# Nanobody variants against a PemK/MazF family toxin

The surface this nanobody covers is a largely hydrophobic helix face, together with neighbouring strands and loops, on a type II toxin-antitoxin system PemK/MazF family toxin from Lactobacillales. All structures and binding outcomes here are computed estimates, and none has been measured.

Target sequence: MEPMELYIADVPFDENNQSKIRPALVVEVKSKYVTLFKITSQYTHKSETIKELYYPIKDWHAAGLKTASYVDTHRTYDVTKAAVFNRRPLGKLTAHDIMSLYEFIQKKH

Starting nanobody sequence: QLQLQESGPGLVKPSETLSLTCTVSGGSVDKFLYYWGWIRQPPGKGLEWIGHIHKMGIASYNPSLENRVTISVDTSKNQFSLKLSSVTAADTAVYYCARGNTLHIRNSPDGFDYRGQGTLVTVSS

Structure prediction before any mutation:
Amino acid sequence: MEPMELYIADVPFDENNQSKIRPALVVEVKSKYVTLFKITSQYTHKSETIKELYYPIKDWHAAGLKTASYVDTHRTYDVTKAAVFNRRPLGKLTAHDIMSLYEFIQKKH
Amino acid sequence: QLQLQESGPGLVKPSETLSLTCTVSGGSVDKFLYYWGWIRQPPGKGLEWIGHIHKMGIASYNPSLENRVTISVDTSKNQFSLKLSSVTAADTAVYYCARGNTLHIRNSPDGFDYRGQGTLVTVSS
Repeated sequence: MEPMELYIADVPFDENNQSKIRPALVVEVKSKYVTLFKITSQYTHKSETIKELYYPIKDWHAAGLKTASYVDTHRTYDVTKAAVFNRRPLGKLTAHDIMSLYEFIQKKH
Repeated sequence: QLQLQESGPGLVKPSETLSLTCTVSGGSVDKFLYYWGWIRQPPGKGLEWIGHIHKMGIASYNPSLENRVTISVDTSKNQFSLKLSSVTAADTAVYYCARGNTLHIRNSPDGFDYRGQGTLVTVSS
């Protein structure tokens, strides 16, 4: 497991104590935990305020995703490594997307 | 435990280049979630943001300094650096290296959440 790899993980909801299994971007690997951004394909159903913090992945197919997808940059989540289900990543963000993600965060935050 | 340590010459002649290195221990400059930068405090004055850089090489600089300043990161040495060219007595200050969180990035000293002890650099003949 390396930074900028994509996994399926059990990620908490913001609004309650529940969680959802979803694609996630690993941004840091610690001893017991990993730090994630959520990934979603549900862009068009969101308000304009929510959409301002959704980074559109440019090379999503090369990254191992099956459909156009977004990184939800509003916050990160620390989850246990047990919450990450696949042994192999779905893929990894391209260098182009890693740079563009940082620039997006810098501009929108 | 994260530690940031400034190093470099404490005395620089006018018109020359001020050059400082920050060595990071207990953490890594090769992290997406952090940015690294420099602030300074001239004698009797407040903190001034010089600039910051992400591990990917993307930098932002104080507009008042941007024509004279370069910040670089060396992930292999776990270091980042400051070069400030064409210095004058007005560049005499305590210089601090610092870290901030990428999700709370600011073009100001209050964007940083850790800083080193500082090193005095005097510009004098």

Numbering runs sequentially along each chain and follows no antibody scheme. The target's helix spans Ile98 to Gln106, flanked by strand residues Met4, Val27, Glu28 and Phe37 and loop residues Arg75, Thr76 and His109. The nanobody meets it with all three binding loops, CDR1, CDR2 and CDR3. Each trial ranks one mutation against the reference, meaning the best design so far.

1. Would you agree that I105P makes a better binder than the starting reference? The prediction disagrees: it binds far worse. The binder's Ile105, in CDR3, rests against target Gln106, and with proline no reliable complex emerges. Proline's ring restricts the backbone and may distort the loop.

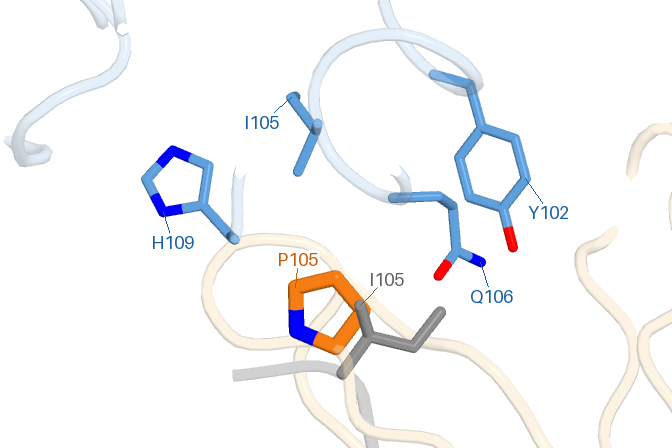
I105P, with the old side chain gray, the new one orange, and target Tyr102, Ile105, Gln106 and His109 blue. Each close-up shows one of several predicted models, with close polar atoms joined by dashes; a bond that most other predictions lack is treated as absent in the text.

2. How would you characterise the outcome of R106Q? Predicted binding improves, and this variant becomes the reference. Arg106 in CDR3 only grazes target His109, and glutamine makes no lasting contact, so the contacts do not explain the gain.

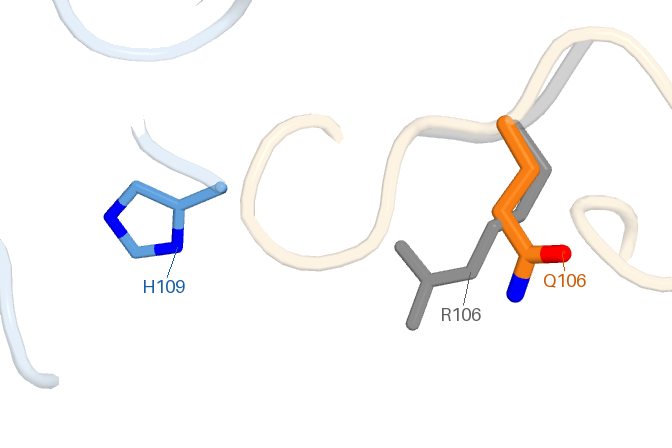
R106Q beside target His109.

3. Does Y35R send binding up, down, or leave it flat? Far down, in the prediction, with no dependable bound arrangement. Tyr35 in CDR1 has no consistent contact with the target, so its ring may support the nanobody's own loops in a way that charged arginine cannot.

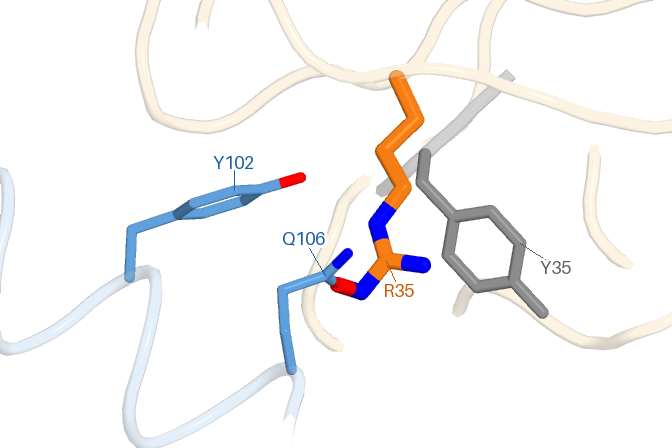
Y35R with target Tyr102 and Gln106.

4. Does L103M strengthen the binder's hold? No, predicted binding stays roughly where it is, and leucine remains. Leu103 in CDR3 lies against target Phe37, Arg75, Ile105 and His109, with a backbone hydrogen bond to His109. Methionine keeps that bond but trades packing on His109 for target Thr76. Binder Leu33 also gains target Thr35, and binder Ile58 gains target Glu103, to no net benefit.

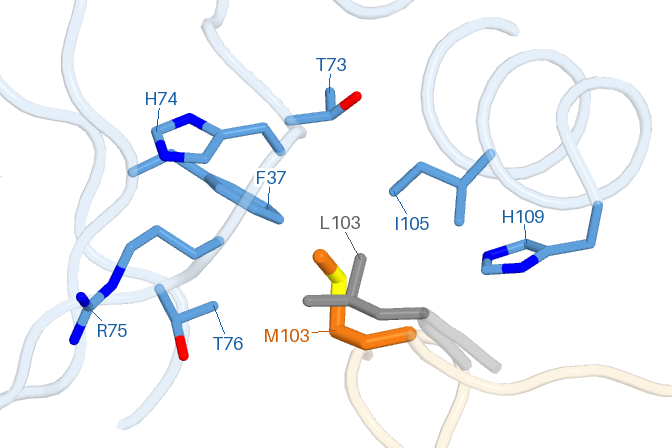
L103M among target Phe37, Arg75, Thr76, Ile105 and His109.

5. Is it fair to claim that F32L beats the reference? No, it is predicted to bind far worse. Phe32 in CDR1 nestles among target Met4, Leu101, Tyr102 and Ile105, while the leucine variant finds no convincing placement. Leucine is also hydrophobic, but probably cannot fill this site as the flat ring does.

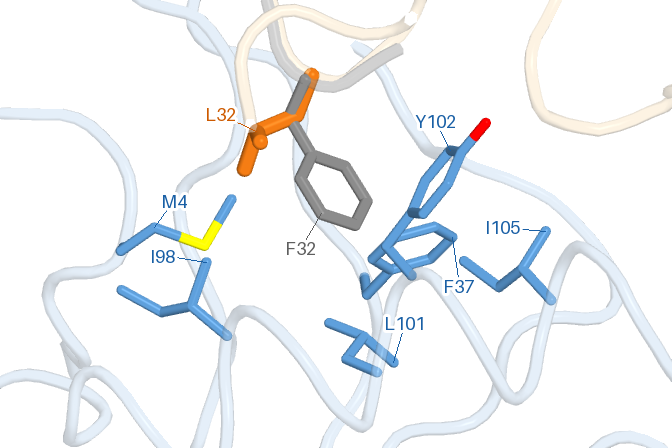
F32L laid onto the earlier design's pose, with target Met4, Leu101, Tyr102 and Ile105.

6. What does N107D do to binding? It severely impairs predicted binding, leaving the complex uncertain. Asn107 in CDR3 has no stable partner on the target, so contacts offer no explanation. The added negative charge might disturb the loop.

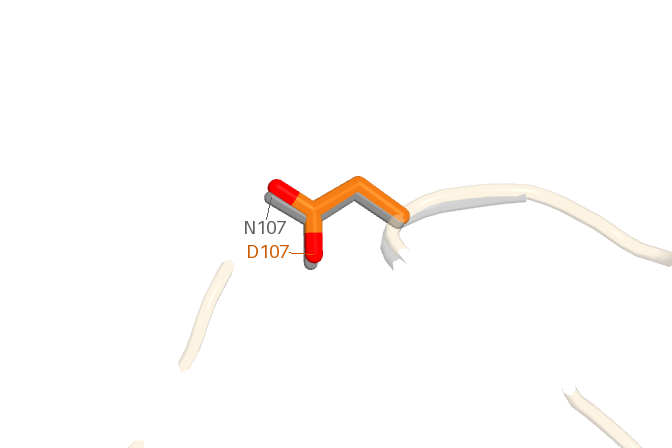
N107D laid onto the earlier design's pose, with no target residue near enough to draw.

7. Up, down, or flat: where does K31H take binding? Sharply down, as modelled. Lys31 in CDR1 lies along target Glu28 and forms a salt bridge with it, whereas histidine yields no trustworthy complex. Shorter and mostly uncharged, histidine is probably a poor partner for the glutamate.

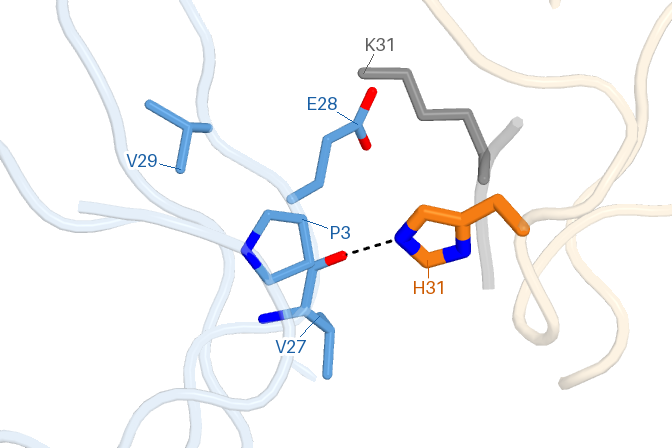
K31H near target Pro3, Val27, Glu28 and Val29.

8. Does F32V tighten the grip on the target? No, the expected grip is far weaker. The binder's Phe32 spans target Met4 and the helix residues Leu101, Tyr102 and Ile105, and with valine no bound position is well supported. As with leucine, a smaller side chain likely leaves hydrophobic space empty.

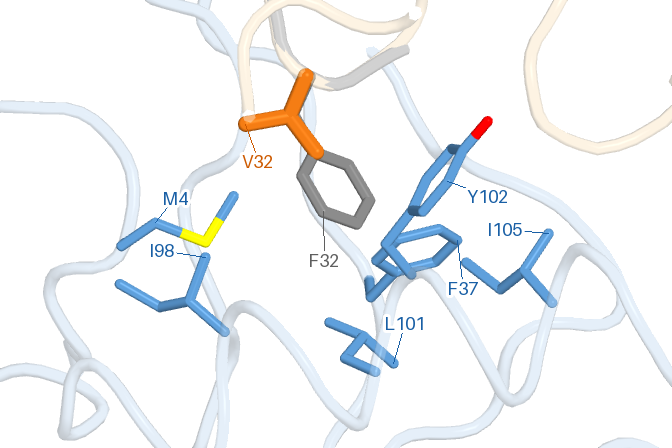
F32V laid onto the earlier design's pose, with target Met4, Leu101, Tyr102 and Ile105.

9. Would you agree that T102I binds better than the reference? The prediction agrees, and T102I joins R106Q in the reference. Thr102 in CDR3 touches target Tyr102. Isoleucine keeps that contact and reaches target Ile105, while binder Phe32 picks up target Ile98. A larger, nonpolar side chain plausibly suits this oily helix face.

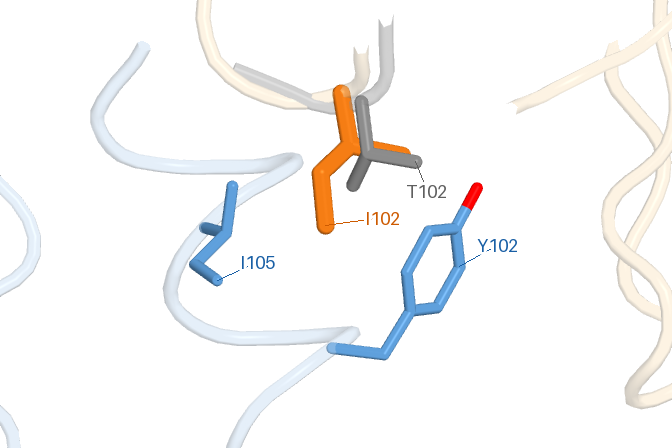
T102I against target Tyr102 and Ile105.

10. How would you describe the effect of M56W? Computed binding is greatly impaired. Met56 in CDR2 sits on target Ile98 and Met99. Tryptophan adds target Tyr102, but binder Ser60 loses its hydrogen bond to target Gln106. The bulky ring may shift CDR2, costing more than it gains.

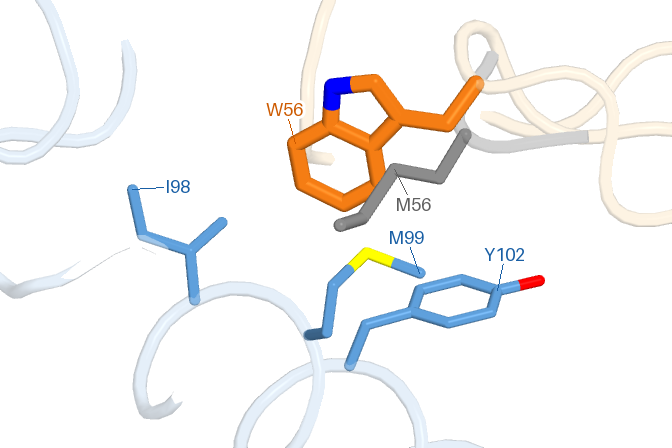
M56W with target Ile98, Met99 and Tyr102.

11. Is binding up, down, or flat with H54L? Down by a wide predicted margin. In CDR2, both His54 and leucine meet target Tyr102, but the surroundings shift. Binder Lys55 and Met56 gain that tyrosine, binder Phe32 trades target Ile98 for Val27, and binder Leu33 loses target Phe37. Histidine's compact, polar ring may help seat these loops.

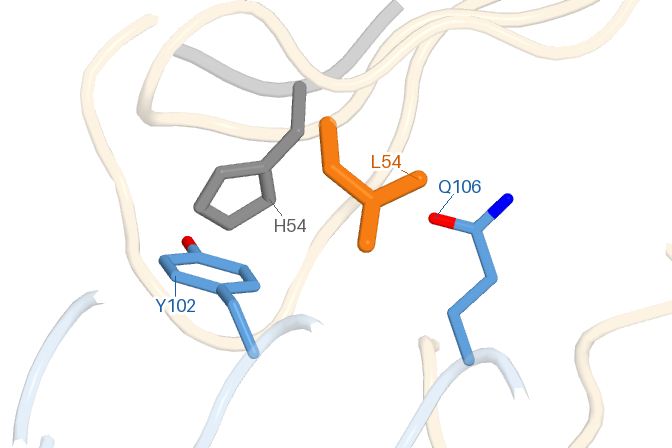
H54L beside target Tyr102 and Gln106.

12. Does L33F help the binder hold on? No, modelled binding becomes much weaker. Leu33 in CDR1 fits among target Val27, Phe37 and Thr76, and phenylalanine gives no credible complex. This space may be too tight for a rigid ring.

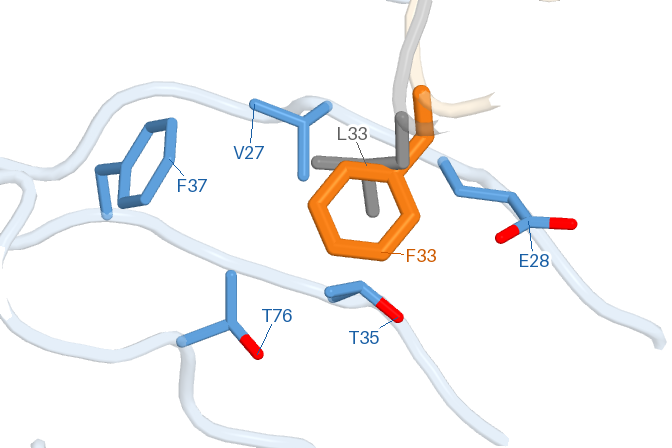
L33F among target Val27, Glu28, Thr35, Phe37 and Thr76.

13. Would you accept the claim that F32Y is the better binder? The prediction rejects it: binding is far worse. The binder's Phe32 now contacts target Met4, Ile98, Leu101, Tyr102 and Ile105, and the tyrosine variant cannot be placed reliably. Only a hydroxyl is added, suggesting a close-fitting site that resists extra length or polarity.

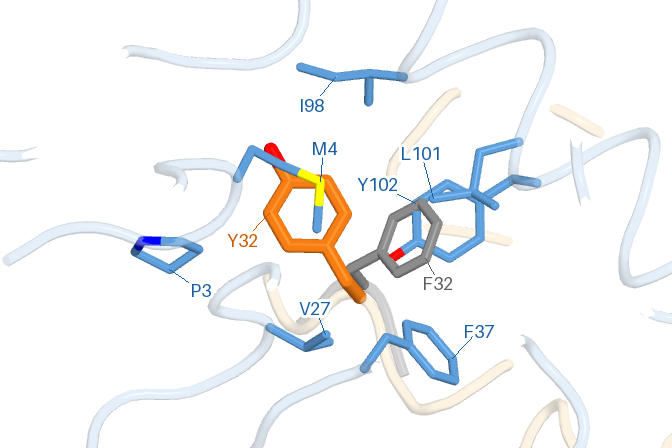
F32Y with target Met4, Ile98, Leu101 and Tyr102.

14. What is the binding outcome of H54W? Predicted binding is impaired. Like the binder's His54, tryptophan leans on target Tyr102. Binder Phe32 gains target Val27 and binder Ile105 gains target Tyr102, but binder Leu33 loses target Phe37 and binder Met56 loses target Ile98. The penalty is milder than with leucine, so a ring may help here, though this one seems too large.

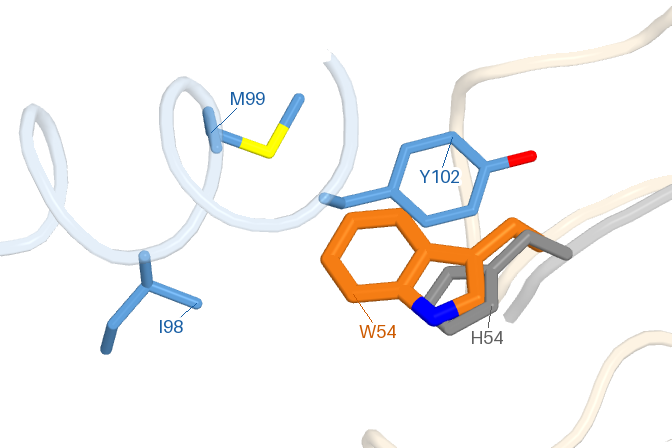
H54W near target Ile98, Met99 and Tyr102.

15. With T102I now in place, does L103M move binding up, down, or leave it flat? Flat, by computation, so leucine stays. Methionine in CDR3 keeps target Phe37, Arg75 and His109, swaps target Ile105 for Thr76, and drops the backbone hydrogen bond. Binder Leu33 also loses target Phe37. The site appears to tolerate either hydrophobic chain.

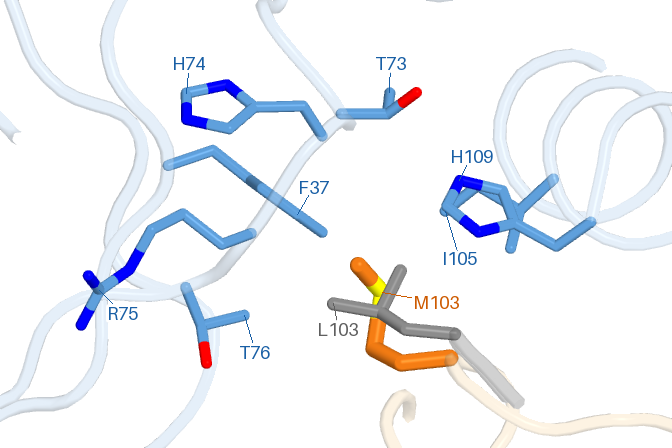
L103M with target Phe37, Arg75, Thr76, Ile105 and His109.

16. Does I58L strengthen the interaction? No, it is predicted to weaken. Ile58 in CDR2 covers target Met99 and Tyr102, whereas leucine merely brushes the tyrosine, and the bond from binder Ser60 to target Gln106 disappears. The two side chains are isomers, so the position of the branch probably matters.

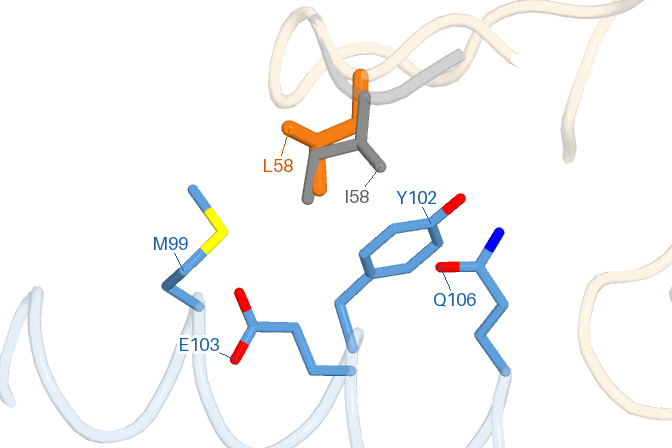
I58L beside target Met99, Tyr102, Glu103 and Gln106.

17. Do you agree that M56L outdoes the reference? The prediction does: it binds better and is carried forward. The binder's Met56 contacts target Ile98 and Met99, and leucine adds target Tyr102. Tryptophan reaches the same residues, but leucine does so without costing binder Ser60 its hydrogen bond, perhaps because it is more compact.

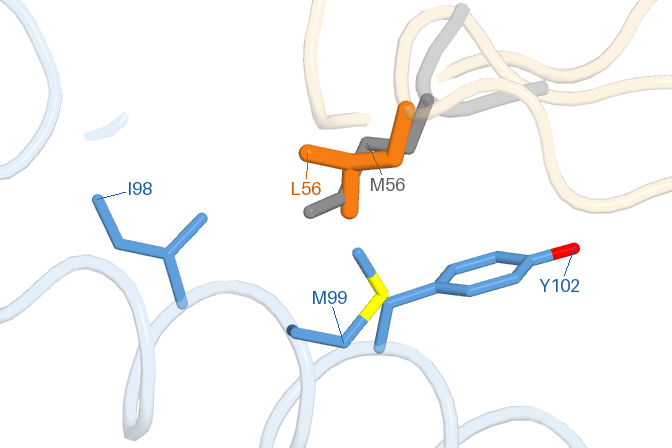
M56L against target Ile98, Met99 and Tyr102.

18. How would you characterise binding with Y34G? It is heavily impaired in the prediction, with no settled complex. Tyr34 in CDR1 only skims target Glu28, too little to explain the loss. Glycine may loosen the loop that presents the binder's Lys31, Phe32 and Leu33.

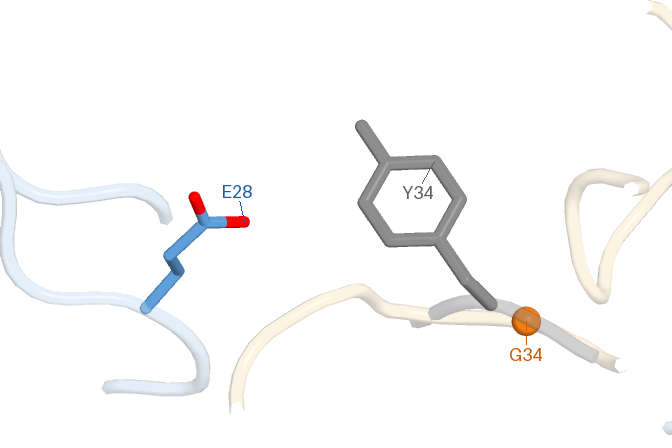
Y34G laid onto the earlier design's pose, with target Glu28.

The best design of the series carries R106Q, T102I and M56L. It is predicted to bind far better than the start, with a confidently modelled interface.

Final nanobody sequence: QLQLQESGPGLVKPSETLSLTCTVSGGSVDKFLYYWGWIRQPPGKGLEWIGHIHKLGIASYNPSLENRVTISVDTSKNQFSLKLSSVTAADTAVYYCARGNILHIQNSPDGFDYRGQGTLVTVSS

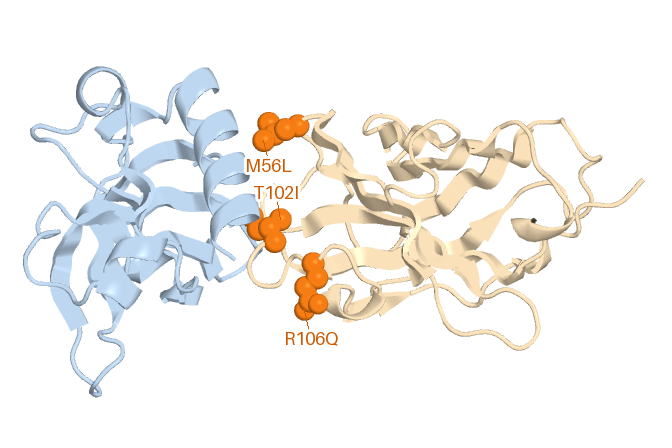
The whole final complex, with the target pale blue, the binder pale orange and the side chains that differ from the start as orange spheres.

For this target, the predictions favor closely fitted hydrophobic packing around the helix that bears Tyr102. In CDR1 they favor Lys31 paired with target Glu28, Phe32 between target Met4 and the helix, and Leu33 against the strands. In CDR2 they favor His54, a compact leucine at 56 and the beta-branched Ile58, with Ser60 bonded to target Gln106. In CDR3 they favor isoleucine at 102 and 105, leucine or methionine at 103, and glutamine over arginine at 106.

On the binder, they disfavor shrinking or hydroxylating Phe32, larger rings at 33, 54 and 56, leucine at 54 or 58, histidine at 31 and proline at 105. They also favor keeping the binder's Tyr34, Tyr35 and Asn107, where the replacements tried are costly despite little or no direct contact with the target.